Nanobody mutations at the interface with an SCP2 domain protein

A phenylalanine on one helix marks the binding site of the target, an SCP2 domain-containing protein from Actinomycetota. It belongs to a hydrophobic pocket flanked by acidic residues. All structures and effects on binding described here are computed estimates, and none has been tested in an experiment.

Target sequence: MRYLSPDWIEEVGRLVSADLDLQALGALHRIGITQVITESPDGTVTYHLQSGNGRVAFGPGPAGPEDVRLEQEWFSAVDVATGEITAEDAFITGCIRLSGNAPLLLECQAVLAALDPIFTAVADRTDYRK

Starting nanobody: EVQLLESGGGEVQPGGSLRLSCAASGFTFSDYTMSWYRQAPGKQREWVSVIGLRGRTIYAESVKGRFTISRDNAKNTLYLQMSSLRAEDTAVYYCTSLLSRRNPFAWGLRYWGQGTLVTVKP

Predicted structure:
Amino acid sequence: MRYLSPDWIEEVGRLVSADLDLQALGALHRIGITQVITESPDGTVTYHLQSGNGRVAFGPGPAGPEDVRLEQEWFSAVDVATGEITAEDAFITGCIRLSGNAPLLLECQAVLAALDPIFTAVADRTDYRK
Amino acid sequence: EVQLLESGGGEVQPGGSLRLSCAASGFTFSDYTMSWYRQAPGKQREWVSVIGLRGRTIYAESVKGRFTISRDNAKNTLYLQMSSLRAEDTAVYYCTSLLSRRNPFAWGLRYWGQGTLVTVKP
């Protein structure tokens, strides 16, 4: 799968929906996060994570409601997705721009960190070349 | 139990060198991005360098060309080789990790060592 392609977004969404432990965390944490990646092979790609009401969803387009927006360029997104830099370090260095409710992002890290196994599993099947 | 233990700090003259070590335990060291931060007296913590899973290194502009981050996954050890040290490098140096990998949503759950003090004499 190409990184950030429609197929990639759909596969991550499938894995998120199927992860029962992650879904249970959706009852504990309410947050919508939009990711915007510019200068990808397909132009600007927007996708989201939505947690709340006993579920967690991952899909194309902005979160609804959107609490946090993270914007970065393709190369920054690839460095994060391949484990060369963390998202927090990319933010500190200015590669990721954050807008919205930053305190809420930090409060919800239990559900967000629970995504690690899904991103690790999909990474082995992902082509990150531009 | 996650543990990060820094060592190798001390006093040094300007232009001198030090090598910091960080012994890591309680997690699979080779699976995670590792970072150095520092905190000068009275200032906020400042990112210094990061080393990725495949060995890519990135440095703060203030230390680029003078500091080298490296890791030995067989020894569960992170290193920072510092050279051409300046008075502004005086700080407590911290070994850190989020214990998160490949996750664009993971923020703020960073683990910290107790730090090791580096003093560059004026």

Residues are numbered sequentially along each chain, not by an antibody scheme. At the start, the binder's CDR3 places Phe105 against target Phe119 and its hydrophobic neighbors, while CDR1 and CDR2 meet the target loop from Gly83 to Thr86. Each round mutates the working design, the best so far, and is compared with it.

Round 1 introduces T33E in CDR1, and the variant ranks about the same. Threonine hydrogen bonds to the backbone of target Gly83, whereas glutamate bonds to Thr86 and lies close to Asp89. Repulsion from that aspartate may offset the new bonds. The mutation is not kept.

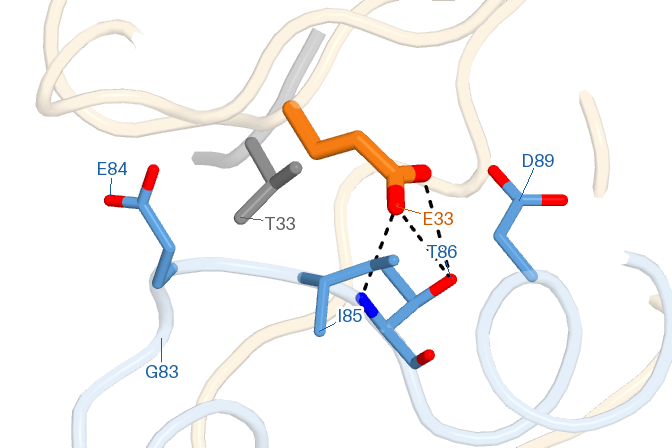
T33E, with the old side chain in gray, the new one in orange, and target Gly83, Thr86 and Asp89 in blue. The close-ups each come from a single predicted structure, whose polar contacts are dashed; some don't hold up in repeat predictions, and the text doesn't count them.

Round 2 combines V50Y in CDR2 with P104I, A106Y and R110N in CDR3, and is expected to give a much weaker binder. The tyrosines add packing, but Asn110 loses arginine's salt bridges to target Glu88 and Asp89, and Ile104 lacks proline's backbone hydrogen bond to target Gln35. Lost charge pairing is a plausible cause, though no mutation is isolated. All four are discarded.

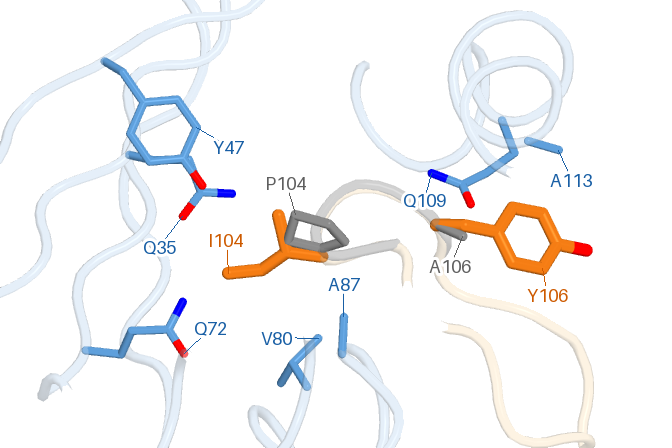
P104I and A106Y near target Gln35, Val80, Gln109 and Ala113.

With R54K in CDR2, round 3 leaves the ranking essentially unchanged. Both residues hydrogen bond to target Glu84 through their own backbone, which probably makes the exchange of basic side chains easy to tolerate. The working design retains arginine.

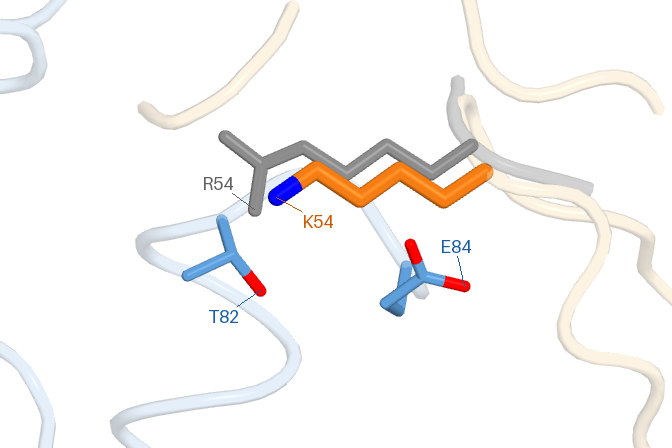
R54K beside target Thr82 and Glu84.

Round 4 makes R102H in CDR3, and the design ranks higher. Arginine rests against target Ala81 and Thr82. Histidine hydrogen bonds to the Ala81 backbone and touches Thr82, Phe119, Thr120 and Ala123. In this background, a compact ring spanning two helices may outweigh the contacts lost by binder Thr33 and Ser35. R102H enters the working design.

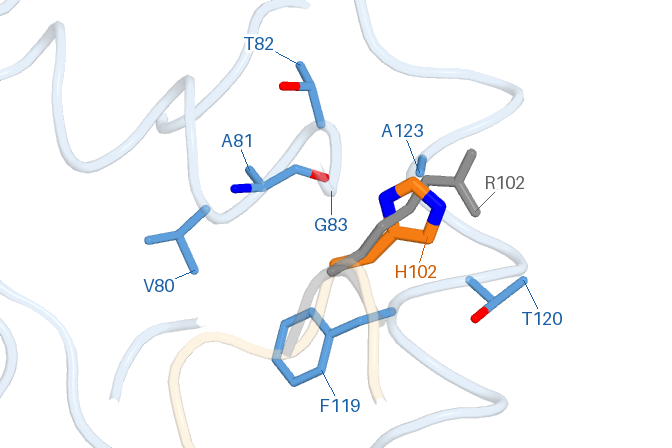
R102H among target Ala81, Thr82, Phe119, Thr120 and Ala123.

In round 5, the CDR3 mutation S100Y ranks lower. Serine's hydrogen bond to target Asp116 gives way to ring packing against Ala113 and Asp116. A bulky aromatic group may be poorly suited to this acidic spot, and the mutation is dropped.

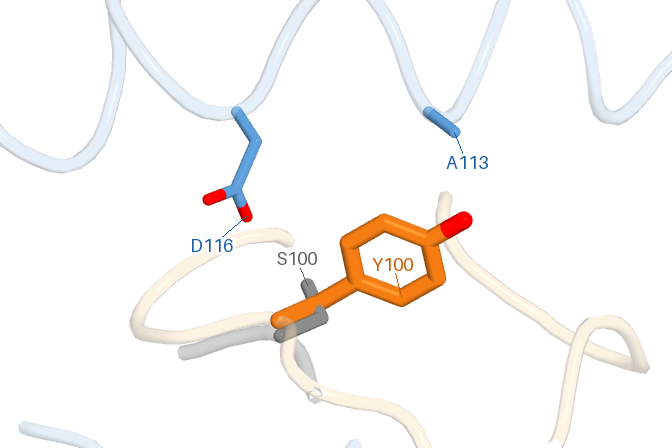
S100Y beside target Ala113 and Asp116.

Round 6 brings I58Y into CDR2, and the result is expected to be a stronger binder. Both side chains lie against target Thr93, so direct contacts do not explain the gain. Elsewhere, binder Leu53 adds a backbone hydrogen bond with target Glu84, and binder Leu98 reaches target Glu88, suggesting a small adjustment in fit. The tyrosine is carried forward.

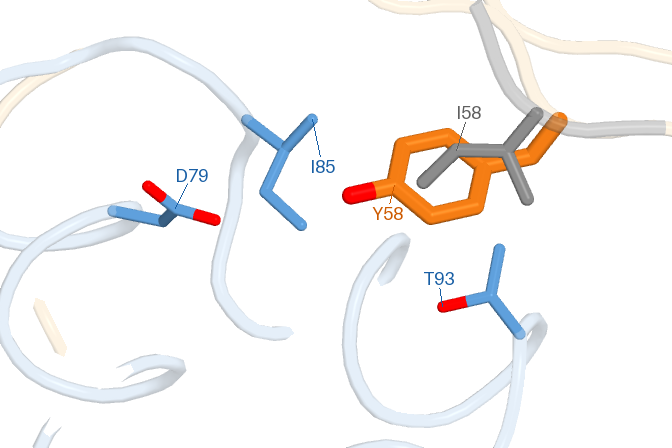
I58Y with target Asp79, Ile85 and Thr93.

The CDR3 mutation S100K ranks higher in round 7 and is also adopted. Lysine gives up the hydrogen bond to target Asp116 and only grazes Gly83, while binder Trp47 and Arg54 gain hydrogen bonds to the target backbone. Its positive charge may suit the acidic surroundings. Since lysine and tyrosine both lose serine's bond, that loss alone is unlikely to explain round 5.

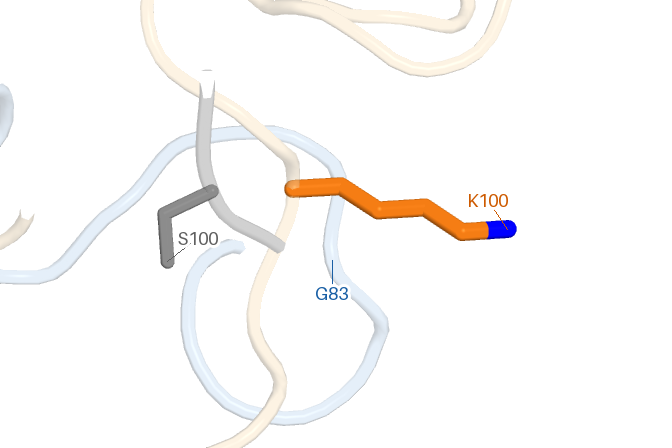
S100K near target Gly83, with the old binder superimposed on the new pose.

Round 8 joins Y58F in CDR2 to L98D, P104A and R110S in CDR3, and ranks far lower. In the current working design, binder Tyr58 hydrogen bonds to target Asp79 and touches Ile85, Thr93 and Cys95. Phenylalanine keeps only the Ile85 contact. Binder Ser110 loses both salt bridges, and Asp98 puts a negative charge where leucine met target Glu88. Poorer charge matching probably contributes, but the effects cannot be separated, and none of the four is kept.

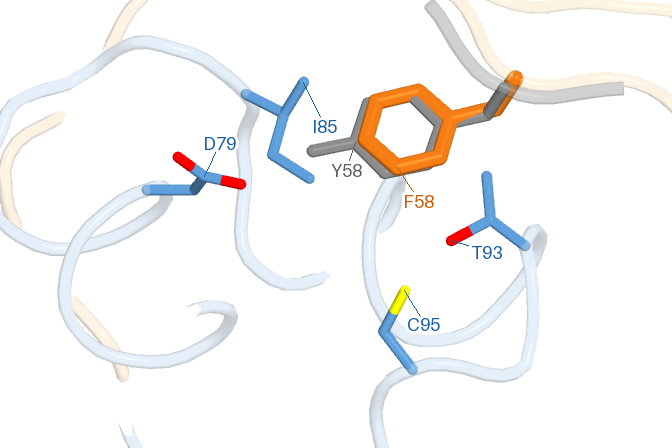
Y58F with target Asp79, Ile85, Thr93 and Cys95.

Round 9 tests R101T in CDR3, with no clear change in rank. Threonine replaces arginine's salt bridge to target Asp116 with a hydrogen bond and adds contact with Thr86, apparently an even trade. Arginine stays.

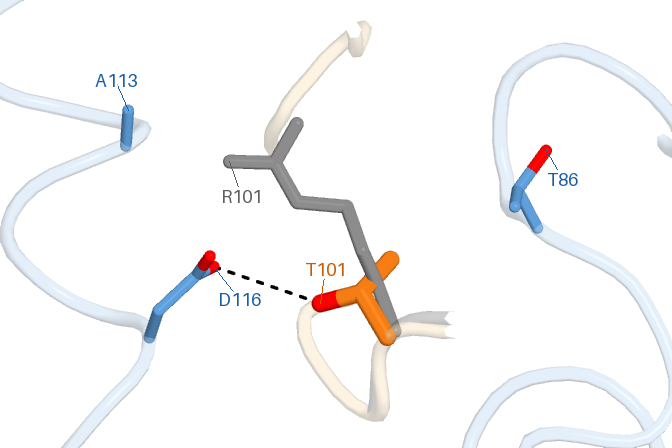
R101T with target Thr86, Ala113 and Asp116.

H102R restores the original CDR3 residue in round 10 and ranks level with the working design. Histidine's bond to target Ala81 and much of its packing disappear, but arginine now forms a salt bridge with target Asp124, which may compensate. The advantage seen in round 4 thus seems to depend on the rest of the binder. Histidine is retained.

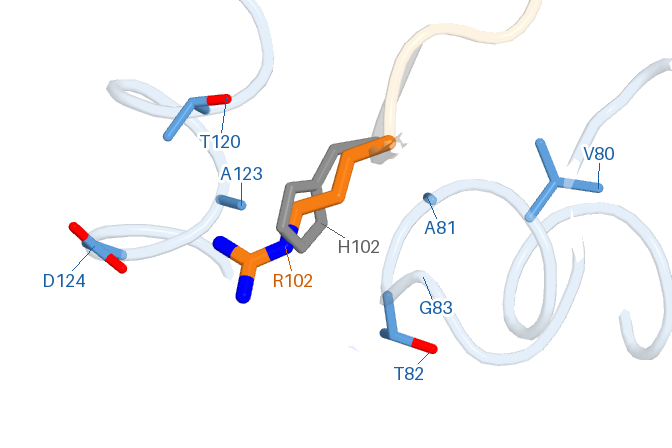
H102R near target Ala81, Thr82, Ala123 and Asp124.

Round 11 makes R54Y and Y58L in CDR2 with R101Q and F105Y in CDR3, and is expected to bind about as well. The binder loses salt bridges to target Glu84 and Asp116 and a hydrogen bond to Asp79. Its Tyr54 still bonds to Glu84 through the backbone, however, and Tyr105 occupies the pocket while adding a backbone bond to target Gln109. These contacts may be enough to sustain the interface. The working design is unchanged.

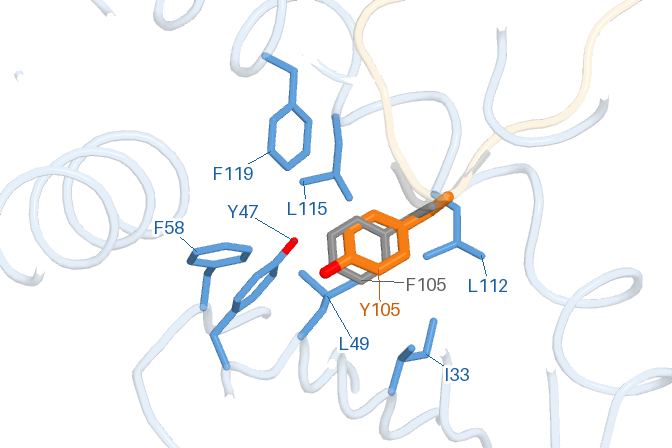
F105Y among target Ile33, Leu49, Leu112, Leu115 and Phe119.

In round 12, L98I in CDR3 makes little difference to the ranking. Isoleucine holds the contact with target Thr86 but not Glu88, and binder Thr33 and Gly108 each lose a hydrogen bond. The contacts do not explain why these losses cost so little. Leucine remains.

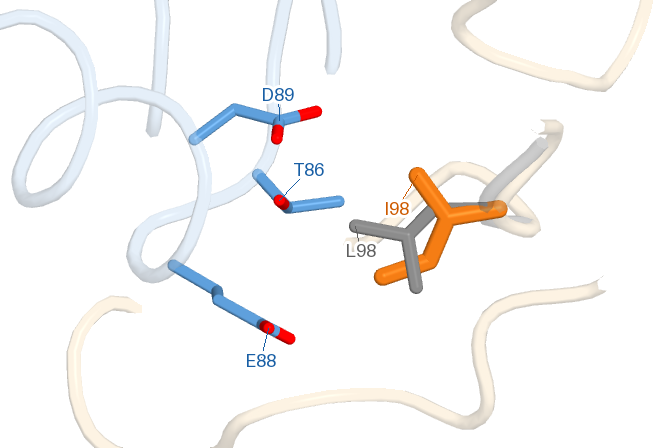
L98I beside target Thr86, Glu88 and Asp89.

Round 13 combines Y58N in CDR2 with N103R, P104A and F105Y in CDR3, and the variant ranks far lower. The original residues contact both the patch around target Thr93 and the pocket around Phe119. The mutant cannot be placed reliably on the target, so its contacts cannot be interpreted, and the set is discarded.

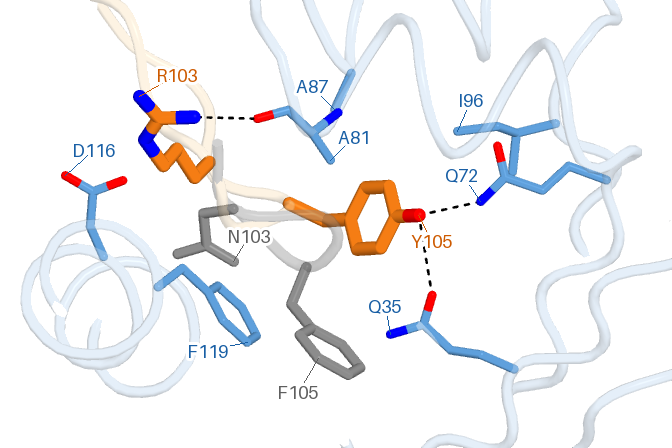
F105Y and N103R with target Gln35, Ala87, Asp116 and Phe119.

Round 14 takes N103R alone, which is expected to make a much weaker binder. Asparagine hydrogen bonds to target Asp116 and the Leu112 backbone while resting against Phe119. Arginine makes only glancing contact, and binder Arg101 also loses its salt bridge. The position appears to need a short polar group more than a positive charge, despite the nearby aspartate. This mutation could by itself account for round 13, and it is rejected.

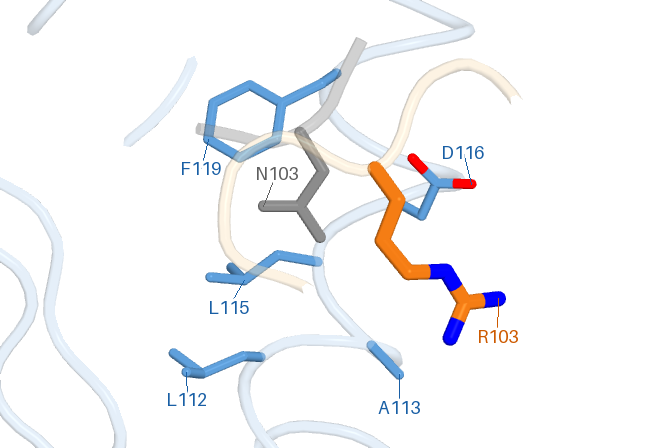
N103R near target Leu112, Asp116 and Phe119.

Round 15 introduces T33E in CDR1, L53T in CDR2, and L99K and W107L in CDR3, and the design ranks higher. Binder Glu33 trades a hydrogen bond to target Asp89 for bonds to Thr86, and binder Thr53 adds one to the target's Gly83 backbone. Lys99, like the leucine it replaces, scarcely meets the target. Binder Leu107 gives up tryptophan's packing against target Ala87, Phe91 and Leu105 but preserves the backbone bond to Gln109. Extra bonding to the target loop may help, though no single mutation can be credited, and T33E alone was neutral earlier. All four are kept.

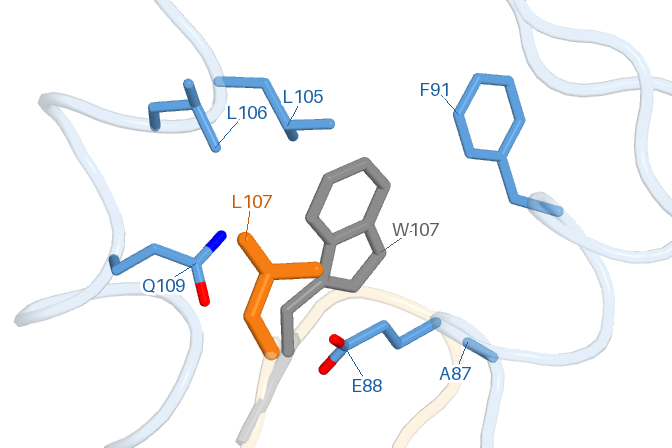
W107L among target Glu88, Phe91, Leu105, Leu106 and Gln109.

The resulting design is the best overall. It carries T33E, L53T, I58Y, L99K, S100K, R102H and W107L, ranks far higher than the start, and has a confidently predicted interface.

Final nanobody: EVQLLESGGGEVQPGGSLRLSCAASGFTFSDYEMSWYRQAPGKQREWVSVIGTRGRTYYAESVKGRFTISRDNAKNTLYLQMSSLRAEDTAVYYCTSLKKRHNPFALGLRYWGQGTLVTVKP

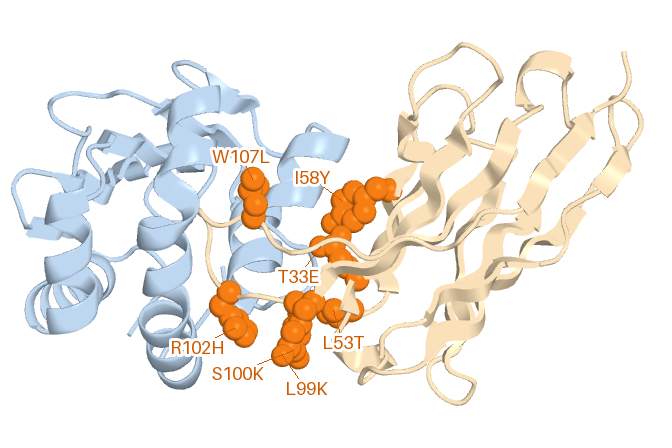
The final complex, with the target in pale blue, the binder in pale orange, and side chains that differ from the start as orange spheres.

Against this target, the predictions favor a binder anchored by CDR3, with an aromatic ring at position 105 in the hydrophobic pocket and asparagine at 103 bonding to target Leu112 and Asp116. Arginine at binder position 110 pairs with target Glu88 and Asp89, although the evidence for its importance comes only from combined mutations. CDR2 holds target Glu84 largely through backbone hydrogen bonds, which seems to leave room for different side chains at 54.

Elsewhere on the binder, the predictions favor tyrosine at 58 and lysine at 100. Histidine at 102 matches or exceeds arginine depending on context, position 101 can do without a positive charge, and leucine can serve at 107 alongside the accompanying mutations. They disfavor arginine at 103, tyrosine at 100, and combinations that remove the salt bridges at 110 while replacing proline at 104.